# Side chains at the interface of a minibinder and a BrnT family toxin

The target was a BrnT family toxin from a Planctomycetota bacterium.

Target sequence: MRIVWDSEKETANLERHGIDFATAAQVFADPQAVTDYDADHSRDGEDRWTTIGLAGGLLILVRVTWTDRDGDDEMRIISARPADPRDRTIYLQG

Starting binder sequence: MVREEDLPPELRFLAEVRRRALRKMGPEFAGRRFYPRGLRELREWQRAYREAYREVEREVEAQ

Here is the predicted structure of the unmutated complex.
């Protein structure tokens, strides 16, 4: 499975949230990560998922929104931000 | 650790969806967090998650 992203979106995300997508991608290596369907941001033709996991060498909890709309072996990162208290509760609950 | 009964309703809903999805995946996933070992497992879990979501949603609406 390949992790991909748009470089312009990564630059905007870094400016807005302080996280680049290379760092955000580390959440997919966290065996304790929690993934849910993102009903609020999904739309016709594009299902979005949210994964909450540790990144930055396991030092920071991050919420990553991603999609896999085609049949290819790709996971496309759309946005990433530091976990808020709700995200932290989800991660701890599992 | 927060007890599930003390979670806000929407978080309890999501926790039940994930738990049910894991049961649909099979006994080797029971009591664990899901961590896909490849694309096939991810796709199977996504399907199970969607089924579980619909089931839990219907149960909540019936209350």
């Amino acid at each position: 499975m390949r992790i991909v992203w748009d470089s312009e979106k990564e630059t905007a995300n870094l400016e807005r949230h302080g996280i680049d997508f290379a760092t955000a991608a580390q959440v997919f290596a966290d065996p304790q990560a929690v993934t849910d369907y993102d009903a609020d941001h999904s739309r016709d033709g594009e299902d979005r998922w949210t994964t909450i996991g540790l990144a930055g060498g396991l030092l920071i909890l991050v919420r990553v929104t991603w999609t896999d709309r085609d049949g290819d072996d790709e996971m496309r990162i759309i946005s990433a931000r530091p976990a808020d208290p709700r995200d932290r509760t989800i991660y701890l609950q599992g | 650790m927060v007890r599930e009964e003390d979670l806000p309703p929407e978080l309890r809903f999501l926790a039940e969806v994930r738990r049910r999805a894991l049961r649909k995946m099979g006994p080797e996933f029971a009591g664990r967090r899901f961590y896909p070992r490849g694309l096939r497992e991810l796709r199977e879990w996504q399907r199970a998650y969607r089924e579980a979501y619909r089931e839990v949603e219907r149960e909540v609406e019936a209350q």

Every structure and every shift in binding described here came from computation, and none was measured.

## 1. Leu39Lys

Leu39, in helix 2 of the starting binder, rested against the target's Asp73. With lysine in its place, computed binding went down, and the starting design remained the incumbent.

Lys39 formed a salt bridge with target Asp73 and a hydrogen bond to the backbone of target Asp72, but binder Gln46 lost its hydrogen bond to target Asp68. The new charge pair may not have repaid that loss and the cost of shedding water.

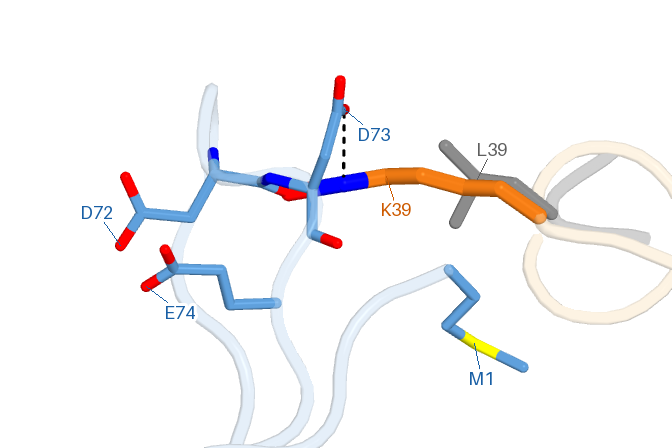
Leu39Lys near target Asp72 and Asp73, with the old side chain gray, the new one orange and target residues blue. Only one of the repeated predictions is pictured each time, with dashes for its possible hydrogen bonds; the discussion ignores those that don't recur across predictions.

## 2. Glu4Thr, Leu11Thr and Arg33Leu

Binder Glu4 grazed target Gln93, and Leu11 in helix 1 lay against target Arg86, Thr89 and Ile90. The binder's loop residue Arg33 hydrogen-bonded to the target backbone at Gln32, Tyr91 and Leu92, and to the Gln32 side chain.

Computed binding went down sharply. The mutant could not be placed reliably on the target. Leucine cannot make arginine's side-chain hydrogen bonds, a plausible cause, though the substitutions could not be judged separately here.

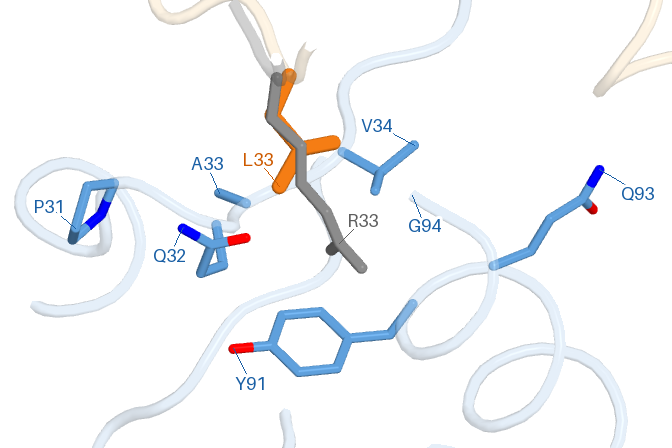
Arg33Leu with target Gln32, Tyr91 and Gly94.

## 3. Val2Arg, Tyr35Met and Leu39Arg

In the binder's loops, Val2 brushed target Gln93 and Tyr35 covered target Ala29, Asp30 and Pro31. Binder Leu39 touched target Asp73. Replacing all three sent computed binding far down.

Arg2 found no lasting partner, Met35 shifted to target Phe28, and Arg39 made a salt bridge with target Asp73. A positive charge at position 39 again accompanied a loss, although its share of the damage was unknown.

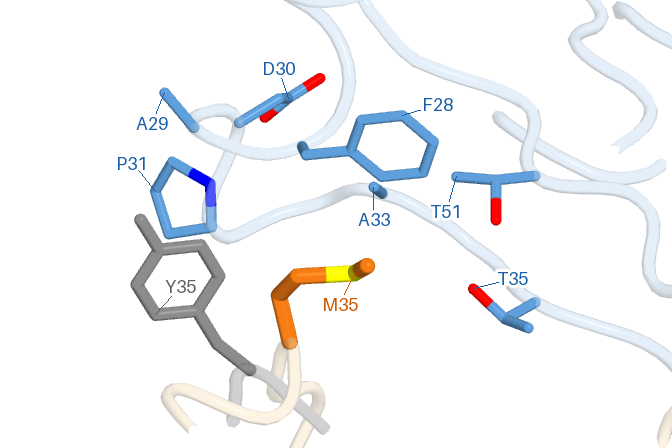
Tyr35Met beside target Phe28, Ala29, Asp30 and Pro31.

## 4. Arg33Tyr, Leu39Asn and Arg43His

Binder Arg33 bridged the target backbone at Gln32, Tyr91 and Leu92. In helix 2, Leu39 met target Asp73 and Arg43 hydrogen-bonded to the backbone of target Asp72.

This mutant's computed binding went down steeply, and no trustworthy model of the complex emerged. Arginine is long and offers several donors to backbone carbonyls, so removing both may have loosened separate parts of the interface.

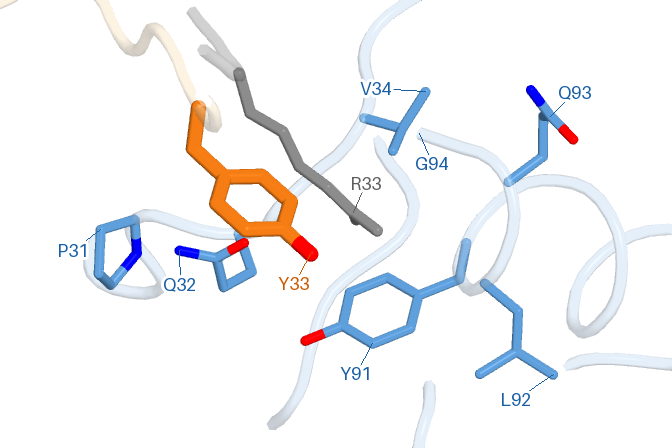
Arg33Tyr, overlaid on the incumbent's pose, with target Gln32, Tyr91 and Leu92.

## 5. Leu7Ile, Leu39Met and Tyr49Asp

Binder Leu7 touched target Gln93, and Leu39 touched target Asp73. Tyr49, in helix 2, nestled among target Asp36, Tyr37 and Trp49, hydrogen-bonding to Asp36 and the Tyr37 backbone.

Computed binding went a long way down, leaving the binder's position uncertain. Aspartate would remove the ring's packing and bring a negative charge near target Asp36. That made it the likeliest culprit, but it was not tested alone.

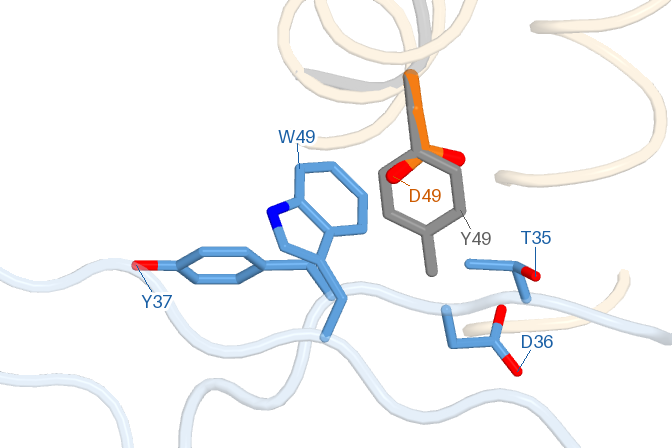
Tyr49Asp, superimposed on the incumbent's pose, with target Asp36, Tyr37 and Trp49.

## 6. Arg33Leu

This mutant changed only binder Arg33, which linked target Gln32 to the target's C-terminal Tyr91, Leu92 and Gly94. The single substitution drove computed binding far down.

No dependable bound arrangement was found. Arg33Leu was thus enough to cause a loss like that of mutant 2, probably because a short hydrocarbon side chain cannot satisfy the backbone carbonyls gathered here.

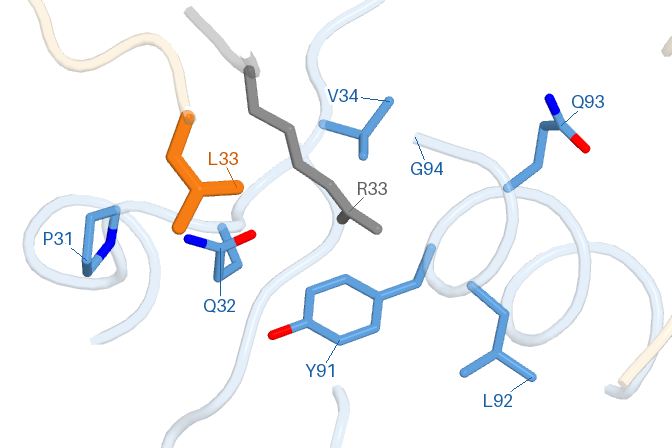
Arg33Leu, laid over the incumbent's pose, with target Gln32, Tyr91, Leu92 and Gly94.

## 7. Leu11Phe

Binder Leu11 sat against Arg86, Thr89 and Ile90 on a target helix. When it became phenylalanine, computed binding went down by a wide margin.

The modelled complex was too uncertain to yield contacts. Both side chains are hydrophobic, so shape probably mattered: a larger, rigid ring may not fit where leucine settled between the helices.

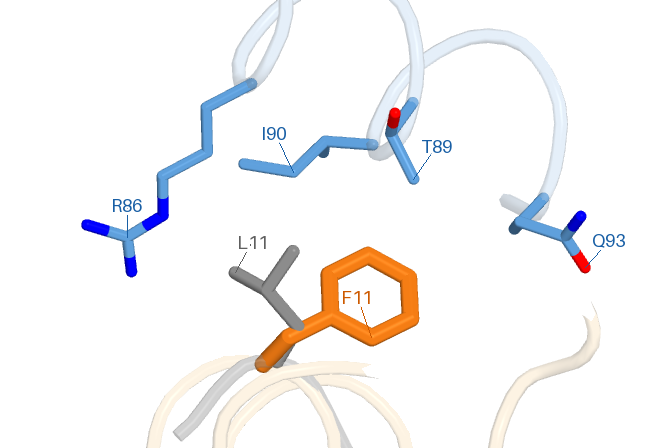
Leu11Phe with target Arg86, Thr89, Ile90 and Gln93.

## 8. Gln46Arg

Gln46, in binder helix 2, leaned on target Trp49 and hydrogen-bonded to target Asp68. Arginine here brought computed binding sharply down.

Arg46 still touched Trp49 but lost the bond to Asp68 and made no salt bridge in exchange. Farther away, binder Arg33 lost hydrogen bonds to the target's Gln32 side chain and Leu92 backbone. Arginine may have been too long to reproduce glutamine's geometry, despite its complementary charge.

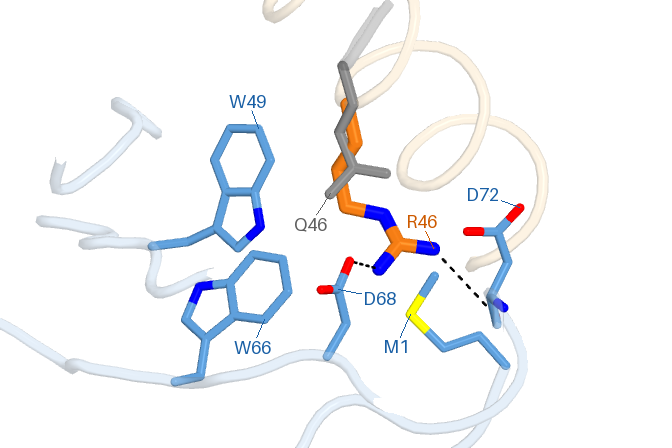
Gln46Arg with target Trp49, Trp66 and Asp68.

## 9. Tyr35Ala, Trp45Tyr and Val56Leu

Binder Tyr35 lay across target Ala29, Asp30 and Pro31. In helix 2, Trp45 pressed against target Thr35 and Trp49, while Val56 had no stable contact with the target. Computed binding went up, and this mutant became the incumbent, carrying all three substitutions forward.

Ala35 touched only target Pro31, and Leu56 stayed off the interface. Tyr45 kept contact with target Thr35 and added a hydrogen bond to its backbone. Elsewhere, binder Leu14 lost contact with target Asp36, and binder Arg33 lost its bond to the side chain of target Gln32. Tyrosine's hydroxyl may have helped by engaging the target strand, but no single substitution could be credited.

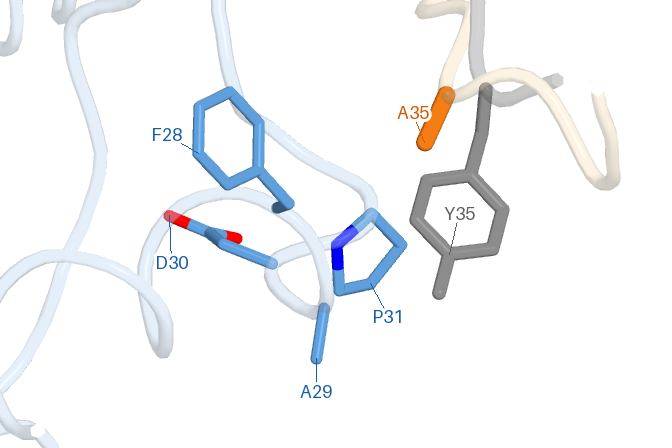
Tyr35Ala beside target Ala29, Asp30 and Pro31.

## 10. Glu4Gln, Arg18Phe and Arg33Met

Binder Glu4 skimmed target Gln93. Arg18, in helix 1, lay on target Val34, formed a salt bridge with target Asp36, and hydrogen-bonded to target Gln93 and the Gly94 backbone. Binder Arg33 still held the target backbone at Gln32, Tyr91 and Leu92.

Against the new incumbent, computed binding went far down. No reliable placement was obtained, plausibly because neither phenylalanine nor methionine can supply arginine's charge or hydrogen bonds.

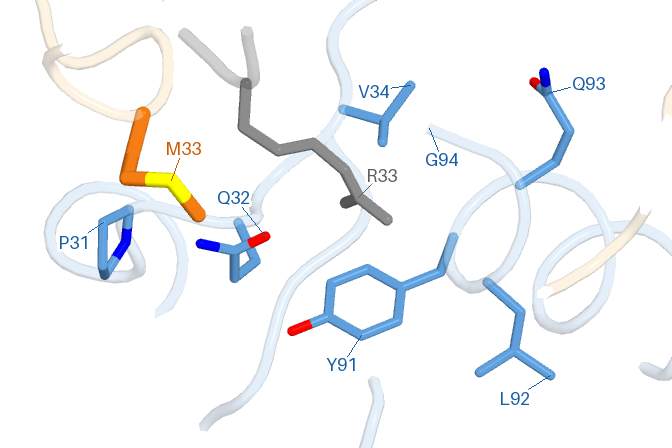
Arg33Met, overlaid on the incumbent's pose, with target Gln32, Tyr91 and Leu92.

## 11. Leu11Trp, Arg33Tyr and Gln46Phe

Aromatic residues replaced binder Leu11, which met target Arg86, Thr89 and Ile90; Arg33, which bonded to the target backbone; and Gln46, which contacted target Trp49 and Asp68. Together they took computed binding steeply down.

The mutant's contacts could not be established. Crowding at position 11 and lost hydrogen bonds at 33 and 46 were all plausible, since each position had already proved sensitive on its own.

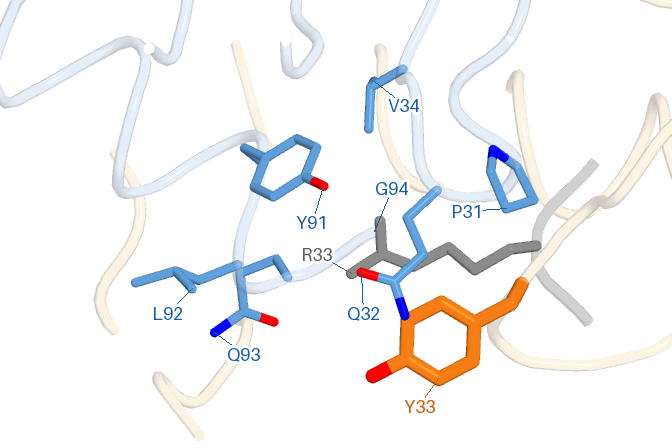
Arg33Tyr with target Gln32, Tyr91, Leu92 and Gly94.

## 12. Val2Ile

Val2, near the binder's N terminus, made only glancing contact with target Thr89 and Gln93. With isoleucine, computed binding went up, and the substitution joined the incumbent.

Ile2 settled against target Thr89, although binder Arg33 no longer rested on target Gly94. The extra carbon probably let a similarly branched side chain reach the target helix and bury more surface.

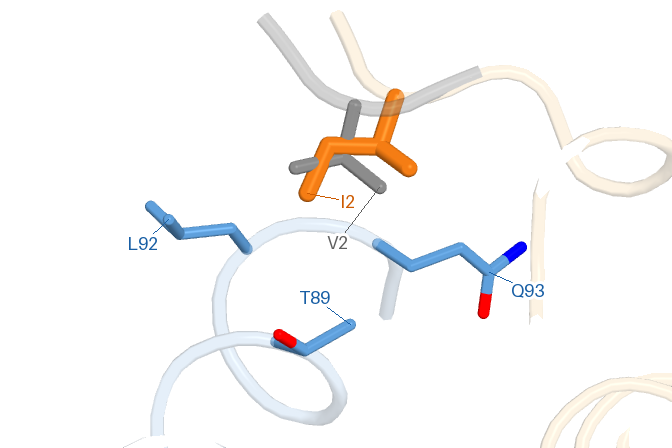
Val2Ile with target Thr89, Leu92 and Gln93.

## 13. Tyr53Trp

Tyr53, in binder helix 2, only just reached target Ala39. Enlarging it to tryptophan made computed binding go down, so tyrosine stayed.

Trp53 lay more fully against Ala39, and the contacts therefore did not explain the loss. Closer packing alone was no guarantee of a better prediction.

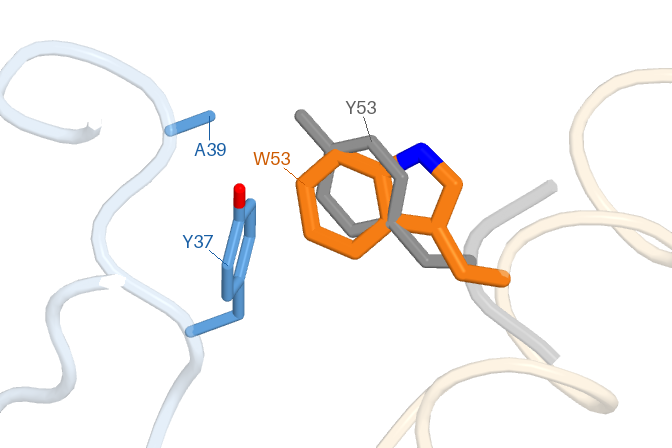
Tyr53Trp near target Tyr37 and Ala39.

## 14. Leu7Val, Phe34His and Tyr49Trp

Binder Leu7 rested on target Gln93, Phe34 brushed target Ala33, and Tyr49 engaged target Asp36, Tyr37 and Trp49. Computed binding went down for this combination.

Val7 moved to target Thr89, and His34 grazed target Pro31. The binder's new Trp49 kept the same packing partners and a hydrogen bond to target Asp36, but lacked the bond to the backbone of target Tyr37. Binder Arg33 regained contact with target Gly94. The missing backbone bond may have mattered, as may either loop substitution.

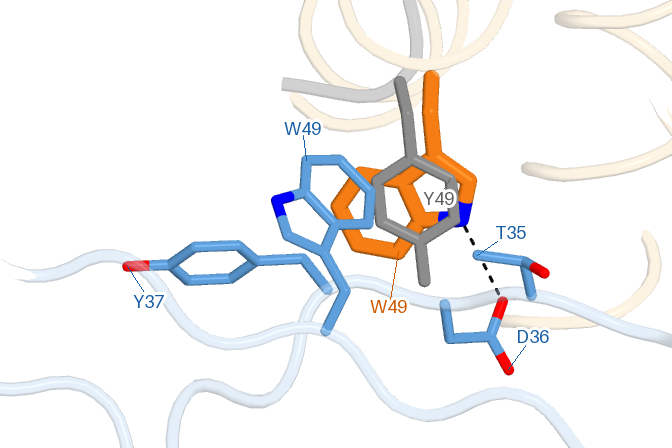
Binder Tyr49Trp with target Asp36, Tyr37 and Trp49.

## 15. Arg12Gln

Arg12, in binder helix 1, had no persistent contact with the target. On its replacement by glutamine, computed binding went down sharply.

Gln12 had no target partner either, so the interface offered no explanation. Arginine might have supported the binder's own fold, or its charge might have suited the acidic target from a distance.

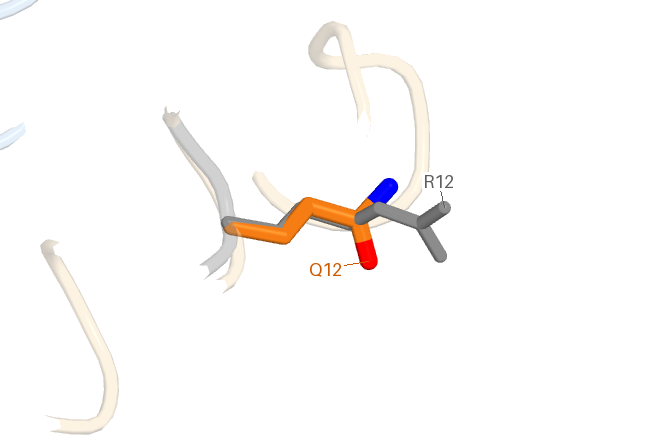
Arg12Gln, with no target residue near enough to be drawn.

## 16. Glu10Asp

Glu10, in binder helix 1, formed a salt bridge with target Arg86. Shortening it to aspartate left computed binding essentially unchanged, and the incumbent kept glutamate.

Asp10 made the same salt bridge, suggesting that the flexible arginine could accommodate either length.

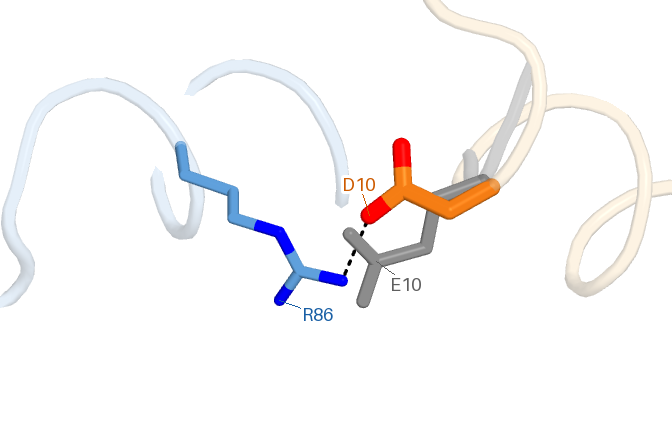
Glu10Asp with target Arg86.

## The resulting design

The best design overall was mutant 12, which carried Val2Ile, Tyr35Ala, Trp45Tyr and Val56Leu. Its computed binding was above that of the start, and its interface was predicted with confidence.

Final binder sequence: MIREEDLPPELRFLAEVRRRALRKMGPEFAGRRFAPRGLRELREYQRAYREAYRELEREVEAQ

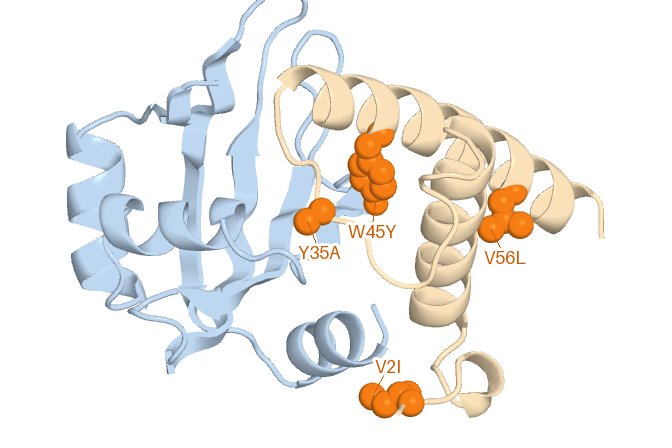
The whole final complex, with the target pale blue, the binder pale orange and side chains that differ from the start as orange spheres.

## What the target wanted from a binder

The predictions favored arginine at binder position 33, which in the final model bonded to the backbones of target Gln32 and Tyr91. Binder Arg18 similarly linked target Asp36 with Gln93 and Gly94, though it was never changed alone. Along the target helix, they favored medium-sized aliphatic side chains, the binder's Ile2 and Leu11, and accepted either acidic residue at position 10 opposite target Arg86.

On binder helix 2, the preferred side chains combined packing with hydrogen bonding: Tyr45 at target Thr35, Gln46 at target Trp49 and Asp68, and Tyr49 at target Asp36 and Tyr37. Evidence for both tyrosines came only from combined substitutions. Binder position 35 could be as small as alanine.

The predictions argued against removing binder Arg33, placing bulky rings at 11, putting arginine at 46 or tryptophan at 53, and adding positive charge at 39, even when a salt bridge formed. They also favored keeping binder Arg12, although it lay outside the modelled interface.